Student: How does a binder grip a site made largely of loops, where greasy side chains lie among lysines and exposed backbone? That is the problem posed by this MaoC-like domain-containing protein from Pseudomonadota.

The target sequence is: MPLVPVADLKSYIGKELGHSEWLTIDQNRINQFAECTGDHQFIHVDPEKAAKTPFGTTIAHGFLSLSLIPVLMEQIALAPEGLKMAVNYGLDSLRFIQPVKVNSRVRVSASVMDVTEKNPGQWLLKAKVTLEIEGQAKPAYIAESLSLYFV

The starting minibinder, 92 residues long, is: SENIFNFNKEELLAYIKELQRRFKNFRKDVKEDPIFTRRSRRELRKMITKMQKRLKKLEKEVKKASESEVPKYIYKVQDAMYDFYYEWNKIR

In silico complex, binder last:
């Protein structure tokens, strides 16, 4: 996670942060998410039944794909020097666009949308975050993610 | 990132036919498989009928299309599948 002086944070508004490494969403990961959340719908966890659907295979839960933001964004996220604490503050928007089929590789790309000093020493960073699917023109989702940094 | 729908006309037509086969089979499963609730059966049948009509129209148009028009139809097929996925999520 790149660290920058607090004074430089606003200079990143409108800039691309790059992309994370690829991550494979395999059936084991989907099954673990199903177990963790209780969402065992057959389209996620039953390859035989899922193969008979129009998708042709199992698909990841939409929220599994969303839950990857922290681990993938850590590779590219902007943070201030002197950081004391960071909070996943929320999302201003989220739109799921297409399903992630099992064994797809995904990565995040992001750009800085806004930087605001919400209170003295409290910096709100808004990023446009796109979860890309390898080999596909349309992403799994687009989100506007909010990180609150305390310095 | 790489475009996975880099199909020529022949490949796109084969894909549309495969989707038609999958929706036909799925319609049968929705009717017969007890995993589907009464409410979800009703909604899914409506969605499948809409998709079957949409895919039949797209197949006819692609058959008439030139190779230079194929990318446009790839997006239209993709949009149809996105719409189906979105509507299915609403009834799960």
């Amino acid at each position: 996670m790149p660290l920058v002086p607090v004074a430089d944070l606003k200079s990143y508004i409108g800039k691309e942060l790059g992309h994370s490494e690829w991550l494979t969403i395999d059936q084991n990961r989907i099954n673990q998410f199903a177990e963790c959340t209780g969402d065992h719908q057959f389209i996620h966890v039953d390859p035989e039944k899922a193969a008979k659907t129009p998708f042709g295979t199992t698909i990841a839960h939409g929220f599994l794909s969303l839950s990857l933001i922290p681990v993938l964004m850590e590779q590219i996220a902007l943070a201030p020097e002197g950081l004391k604490m960071a909070v996943n503050y929320g999302l201003d928007s989220l739109r799921f666009i297409q399903p992630v089929k099992v064994n797809s590789r995904v990565r995040v790309s992001a750009s800085v949308m806004d930087v605001t000093e919400k209170n003295p020493g409290q910096w709100l960073l808004k990023a446009k975050v796109t979860l890309e699917i390898e080999g596909q023109a349309k992403p799994a989702y687009i989100a506007e993610s909010l990180s609150l940094y305390f310095v | 990132s790489e475009n996975i729908f880099n199909f020529n006309k022949e490949e796109l037509l084969a894909y549309i036919k495969e989707l038609q086969r999958r929706f036909k089979n799925f319609r049968k499963d929705v009717k017969e498989d007890p995993i589907f609730t009464r409410r979800s059966r009703r909604e899914l049948r409506k969605m499948i009928t809409k998709m079957q009509k949409r895919l039949k129209k797209l197949e006819k148009e692609v058959k008439k299309a030139s190779e230079s028009e194929v990318p446009k139809y790839i997006y239209k097929v993709q949009d149809a599948m996105y719409d189906f996925y979105y509507e299915w999520n609403k009834i799960r």

Tutor: It has to cover nonpolar surface while leaving polar groups with partners or access to water. The starting design meets the target's F42, P54 and F55 with its first and third helices and a loop, while binder D33 and D79 pair with target K49 and K138. All structures and binding effects here are model predictions, so experiments might show otherwise.

Student: Take that design as the current lead. How would you rate L19M, in helix 1, as a change to its binding?

Tutor: Harmful, by the prediction. L19 only grazes target P54, and with methionine the complex has no reliable modelled arrangement. Leucine may help support the binder's own fold, but so slight a contact does not explain the loss.

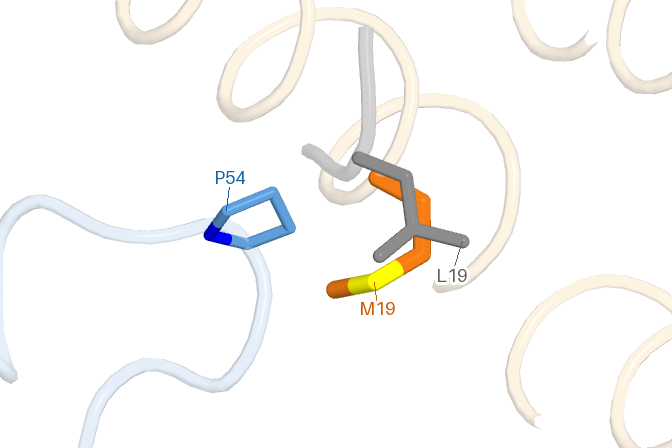
L19M near target P54, with the old side chain in gray, the new one in orange and the target in blue. These views use one predicted model apiece and draw its polar contacts as dashes; a bond that most other predictions lack is treated as absent in the text.

Student: What do F23K and M81F together do to affinity?

Tutor: They are predicted to reduce it. In the current lead, F23 in helix 1 rests against target P54, and M81 in helix 3 against P54 and F55. The variant cannot be placed with confidence. A charge in this greasy region could be costly, as could a bulky ring, and the trial does not separate them.

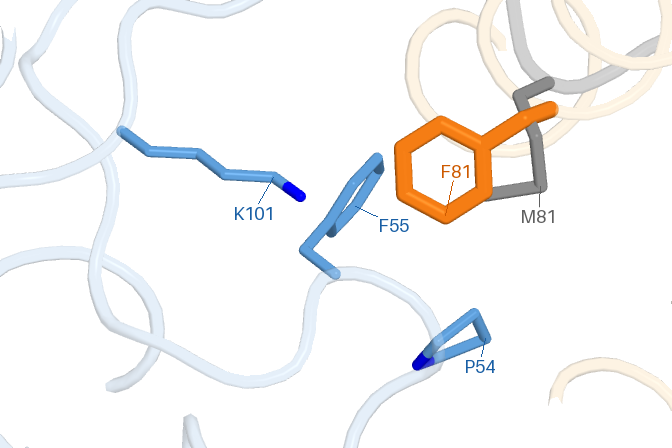
M81F laid onto the earlier design's pose, with target P54, F55 and K101.

Student: What affinity change is expected for E2D, in the N-terminal loop?

Tutor: None to speak of, so the current lead stays. E2 makes a backbone-to-backbone hydrogen bond with target G135, whereas the shorter D2 just brushes Q136. That bond seems dispensable in this design.

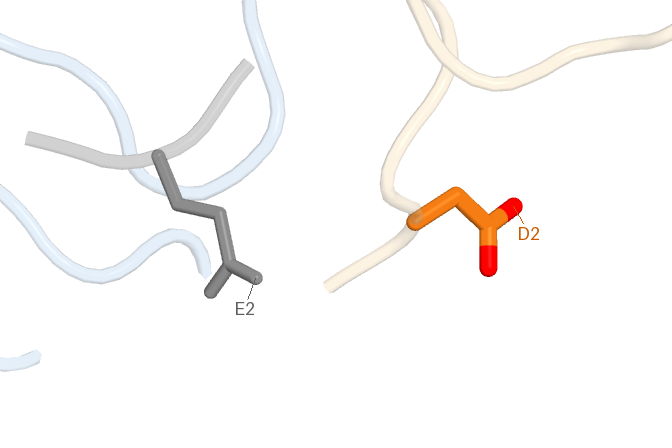
E2D, with the old binder laid onto the new pose and no target residue near enough to draw.

Student: Weaker or stronger: the binder with E2P and I4R?

Tutor: Neither, as modelled. Both positions give up backbone bonds to target G135, and R4 finds no lasting partner where I4 touched Q136. Binder W88 also leaves target I43. However, P2 settles against target N103, and binder N3 hydrogen-bonds to S104 and Q136, so the loop may compensate by rearranging.

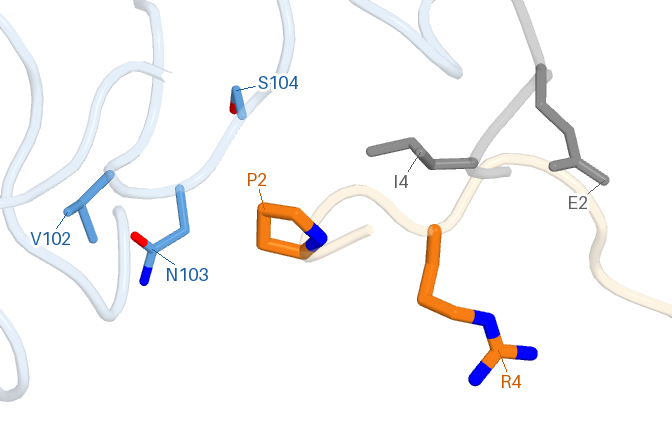
E2P and I4R with target V102, N103 and S104, the old binder laid onto the new pose.

Student: Would you expect R92M, at the C-terminus, to loosen the binder's hold?

Tutor: No, the predicted hold is far tighter, and this becomes the current lead. R92 lay against target Q41 and hydrogen-bonded to it, while M92 only skims Q41 and F42. Binder W88 now bonds to Q41, E2 forms a salt bridge with target K101, and R22 reaches G56, although M81 loses target F55 and W88 loses T53. Since methionine touches so little, the gain may come from how the rest of the interface settles without arginine.

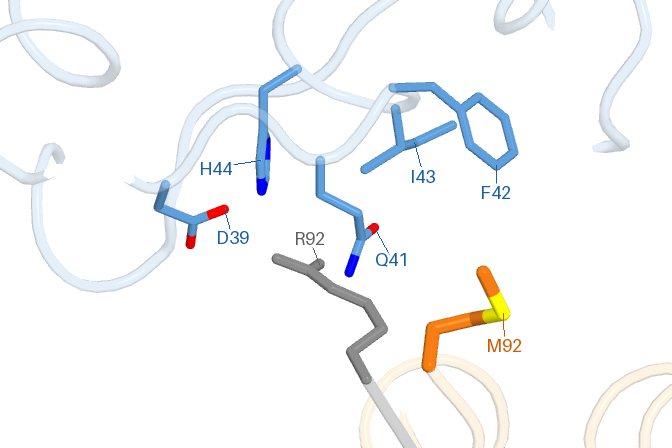
R92M with target D39, Q41, F42, I43 and H44.

Student: With M92 carried forward, what happens to affinity when F26K is introduced?

Tutor: Predicted affinity falls sharply. From helix 1, the F26 ring covers target T53 and P54, and the lysine variant has no dependable placement. A flexible, charged chain is probably a poor substitute for that flat, nonpolar cover.

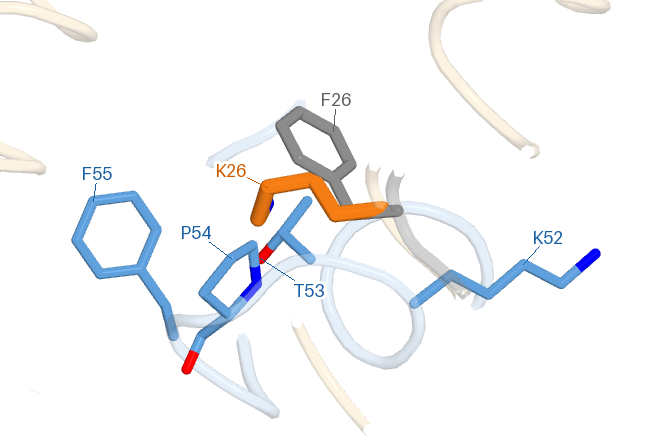
F26K laid onto the earlier design's pose, with target K52, T53, P54 and F55.

Student: How would you rate E2V combined with D29N?

Tutor: Harmful to computed binding. V2 keeps a backbone hydrogen bond to target Q136 but cannot form the salt bridge with K101. In helix 1, D29 leaned on target K52, and N29 bonds to its backbone instead. Binder F5 gains contact with G135 and Q136, while R22 leaves target G56 and I35 leaves K49. Losing the charge pair is a plausible cause, but either replacement could be responsible.

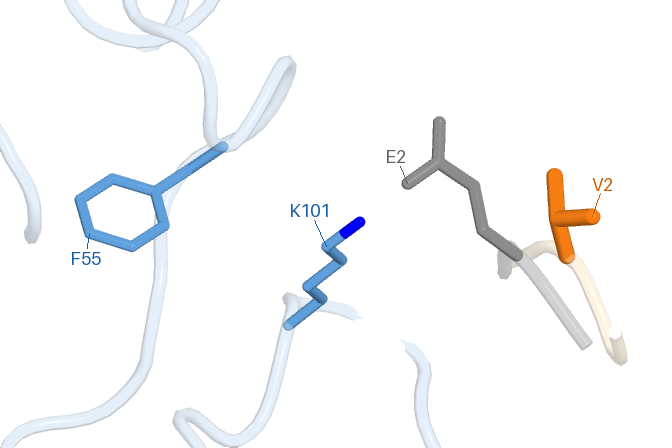
E2V with target F55 and K101.

Student: What does F84D, in helix 3, do to affinity?

Tutor: It greatly reduces it in the prediction. In the current lead, F84 lies against target P54 and F55, which aspartate hardly reaches. The replacement removes nonpolar contact and puts a carboxylate beside greasy surface, and new contacts from binder F5 to target G135 and Q136 apparently cannot make up for that.

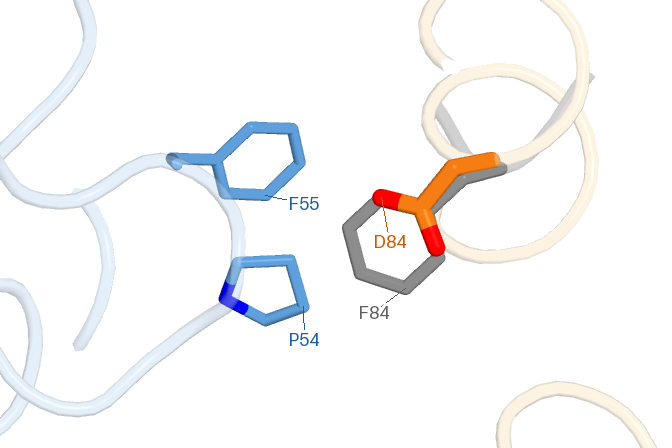
F84D with target P54 and F55.

Student: And what change is expected for F84M?

Tutor: Essentially none, and F84 is retained. Methionine meets the same target residues, P54 and F55. Set beside the aspartate result, this suggests that the position needs a sizeable hydrophobic side chain, which need not be aromatic.

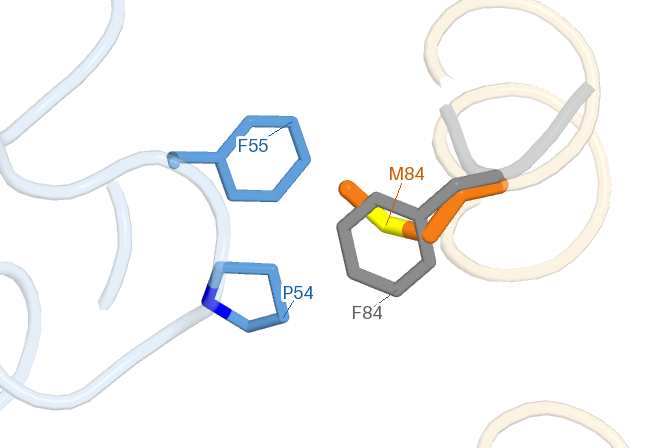
F84M with target P54 and F55.

Student: Is the binder weaker or stronger with K72Y?

Tutor: Neither, by the prediction, so the replacement is not kept. Neither lysine nor tyrosine at this helix 3 position stays in touch with the target. Binder D29 slips away from target K52 at no evident cost.

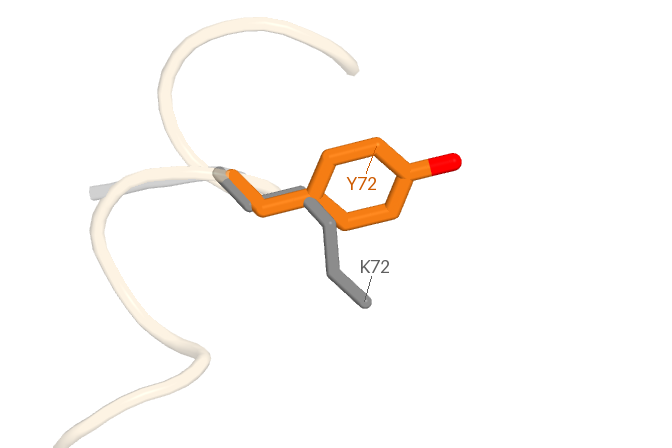
K72Y, with no target residue close enough to draw.

Student: Would E2R together with D33E loosen the hold?

Tutor: Yes, the modelled hold loosens. R2 loses both the salt bridge to target K101 and the backbone bond to Q136, whereas E33 preserves its loop's salt bridge to K49. Binder I35 loses K49, and F5 gains target Q136. Reversing a charge that faced a lysine is the likelier culprit, though the trial does not isolate it.

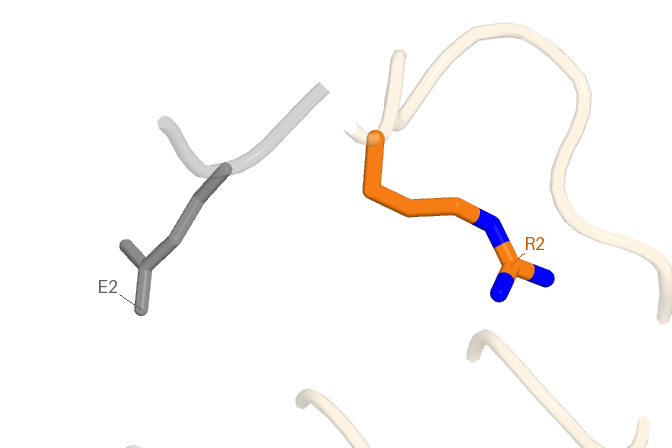
E2R, with the old binder laid onto the new pose and no target residue within drawing range.

Student: What happens to affinity with Y85N?

Tutor: Computed affinity falls. From helix 3, Y85 spans target F55, I59, Q98 and P99, while asparagine reaches only F55 and P99. The bond from binder W88 to target Q41 also goes, as does the contact of D29 with K52. The small amide probably leaves too much of this patch uncovered.

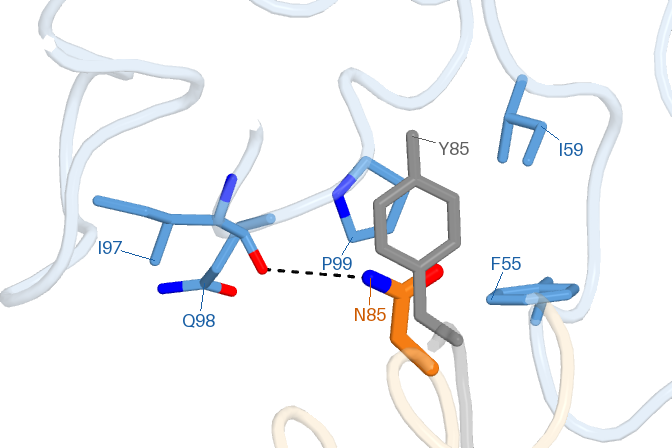
Y85N with target F55, I59, I97, Q98 and P99.

Student: How does M92I rate as a modification?

Tutor: Most likely harmful, going by the prediction. Isoleucine sits more firmly against target Q41 than methionine does, yet binder W88 loses its bond to Q41, and D29 loses target K52. Arginine also pressed on Q41, so close contact from this position may interfere with how neighbouring residues settle.

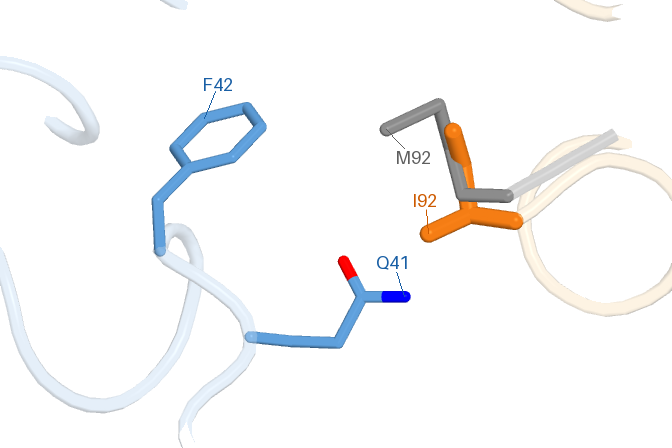
M92I with target Q41 and F42.

Student: What does the pair F23V and M81L do to affinity?

Tutor: It lowers predicted affinity. V23 still meets target P54, but L81 scarcely reaches that proline, which M81 rested on. Binder M92 moves against target Q41, and I35 leaves K49. Both replacements are hydrophobic, so size and shape seem to matter here too, although neither can be blamed alone.

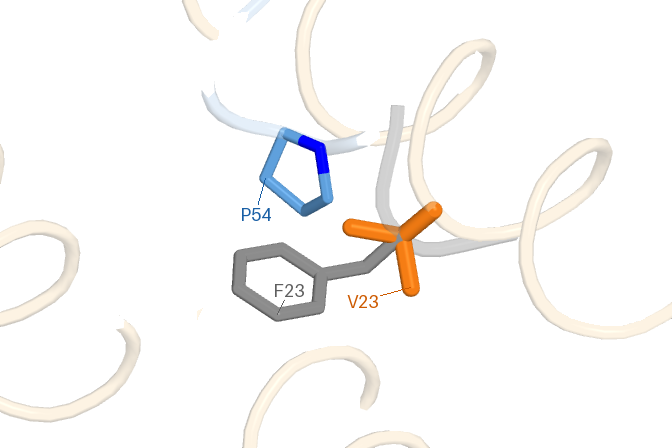
F23V with target P54.

Student: What is the expected change for F26Y?

Tutor: A large decrease. Tyrosine covers target T53 and P54 as phenylalanine does, but elsewhere binder E2 loses its backbone bond to Q136, D29 loses K52 and I35 loses K49, while F5 gains G135. The added hydroxyl may be hard to accommodate, which would fit the poor showing of lysine here. The local contacts do not explain so large a drop.

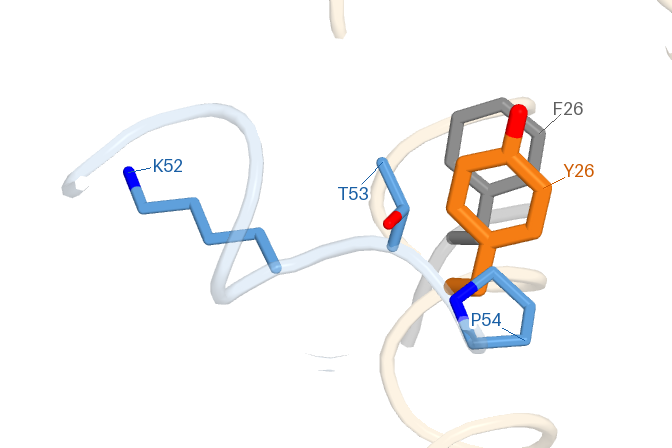
F26Y with target K52, T53 and P54.

Student: Weaker or stronger with Y82S, in helix 3?

Tutor: Far stronger in the prediction, and it joins M92 in the current lead. Y82 lay against target I97, whereas serine hydrogen-bonds to that residue's backbone. Binder I4 and F5 also gain backbone-to-backbone bonds with target G135, and F5 nestles against it. A small hydroxyl-bearing side chain suits exposed backbone, and removing the ring may let the nearby surfaces fit more closely.

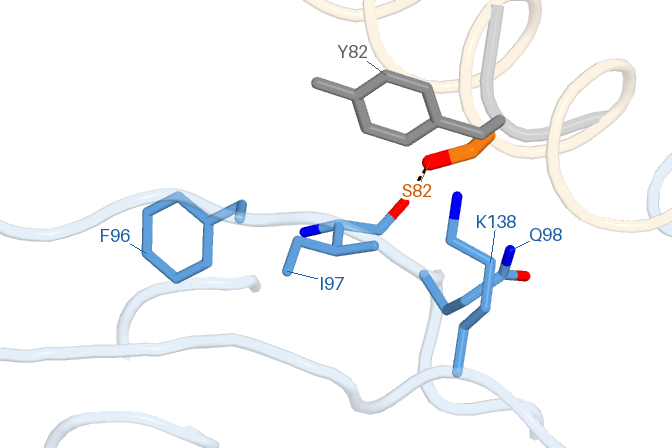
Y82S with target F96, I97, Q98 and K138.

Student: Would you expect K56A to loosen this design's hold?

Tutor: No, the predicted hold is about the same, and K56 stays. This helix 2 position has no persistent target contact with either side chain. Binder D29 again parts from target K52 without an apparent penalty.

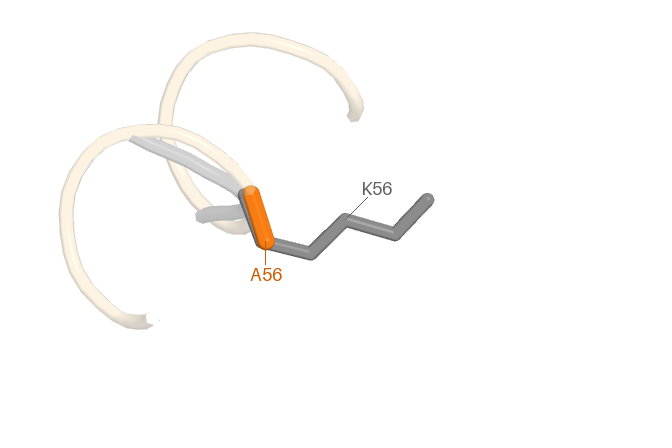
K56A, with no target residue near enough to show.

Student: What happens to affinity when F5I and D29F are introduced together?

Tutor: Predicted affinity rises, and both are carried forward. I5 keeps the backbone bond and contact with target G135, trading A137 for Q136. Where D29 touched only target K52, F29 lies among F42, K49, K52 and T53. Binder I4 gains Q136, while N3 loses target G135, Y85 loses I59, and W88 loses its bond to Q41, so that bond seems inessential. The new ring plausibly suits F42 and the lysines' hydrocarbon stems, but the credit belongs to the pair.

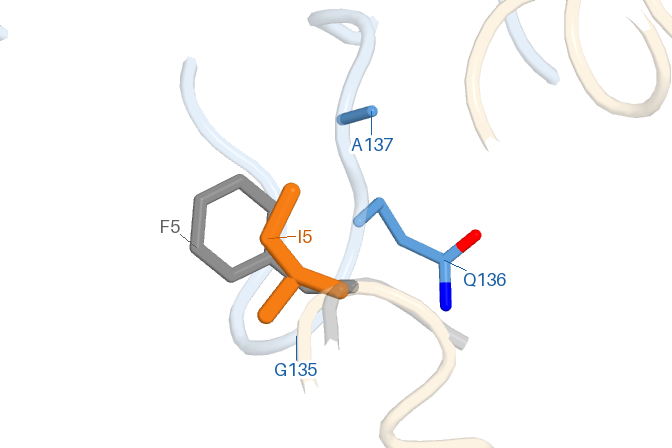
F5I with target G135, Q136 and A137.

Student: Which design comes out best overall?

Tutor: The one carrying F5I, D29F, Y82S and R92M. It is predicted to bind far better than the start, with a confidently modelled interface.

Its sequence is: SENIINFNKEELLAYIKELQRRFKNFRKFVKEDPIFTRRSRRELRKMITKMQKRLKKLEKEVKKASESEVPKYIYKVQDAMSDFYYEWNKIM

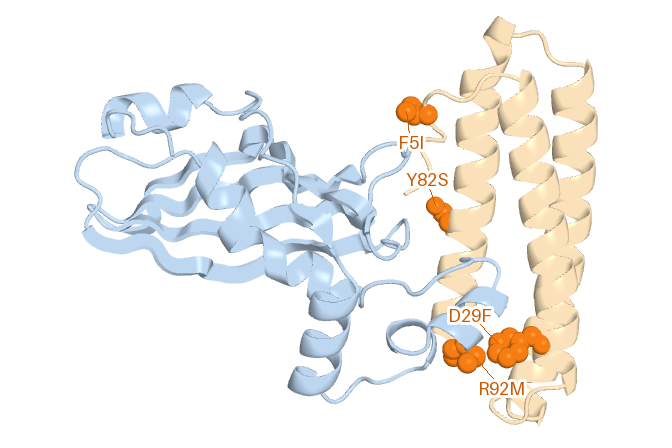
The whole final complex, with the target in pale blue, the binder in pale orange and side chains that differ from the start as orange spheres.

Student: So what does this target want from a binder?

Tutor: The predictions favor a well-fitted nonpolar cover over target T53, P54 and F55. That means phenylalanine at binder position 26, phenylalanine or methionine at 84, the F23 and M81 pair, and a large ring at 85 reaching toward target P99. Binder F29, I35, F36 and W88 extend the cover around target F42, though none is tested alone.

Around that centre, they favor matched polar groups: a small hydrogen-bonding side chain at binder 82 for the backbone of target I97, backbone pairing from positions 4 and 5 to G135, and acids at 2, 33 and 79 facing target K101, K49 and K138. At binder 92, an unobtrusive methionine fares better than arginine or isoleucine.

They argue against a charge at binder 26 or 84, even an added hydroxyl at 26, and a small amide at 85. More tentatively, they discourage removing the acid at position 2 once it pairs with target K101.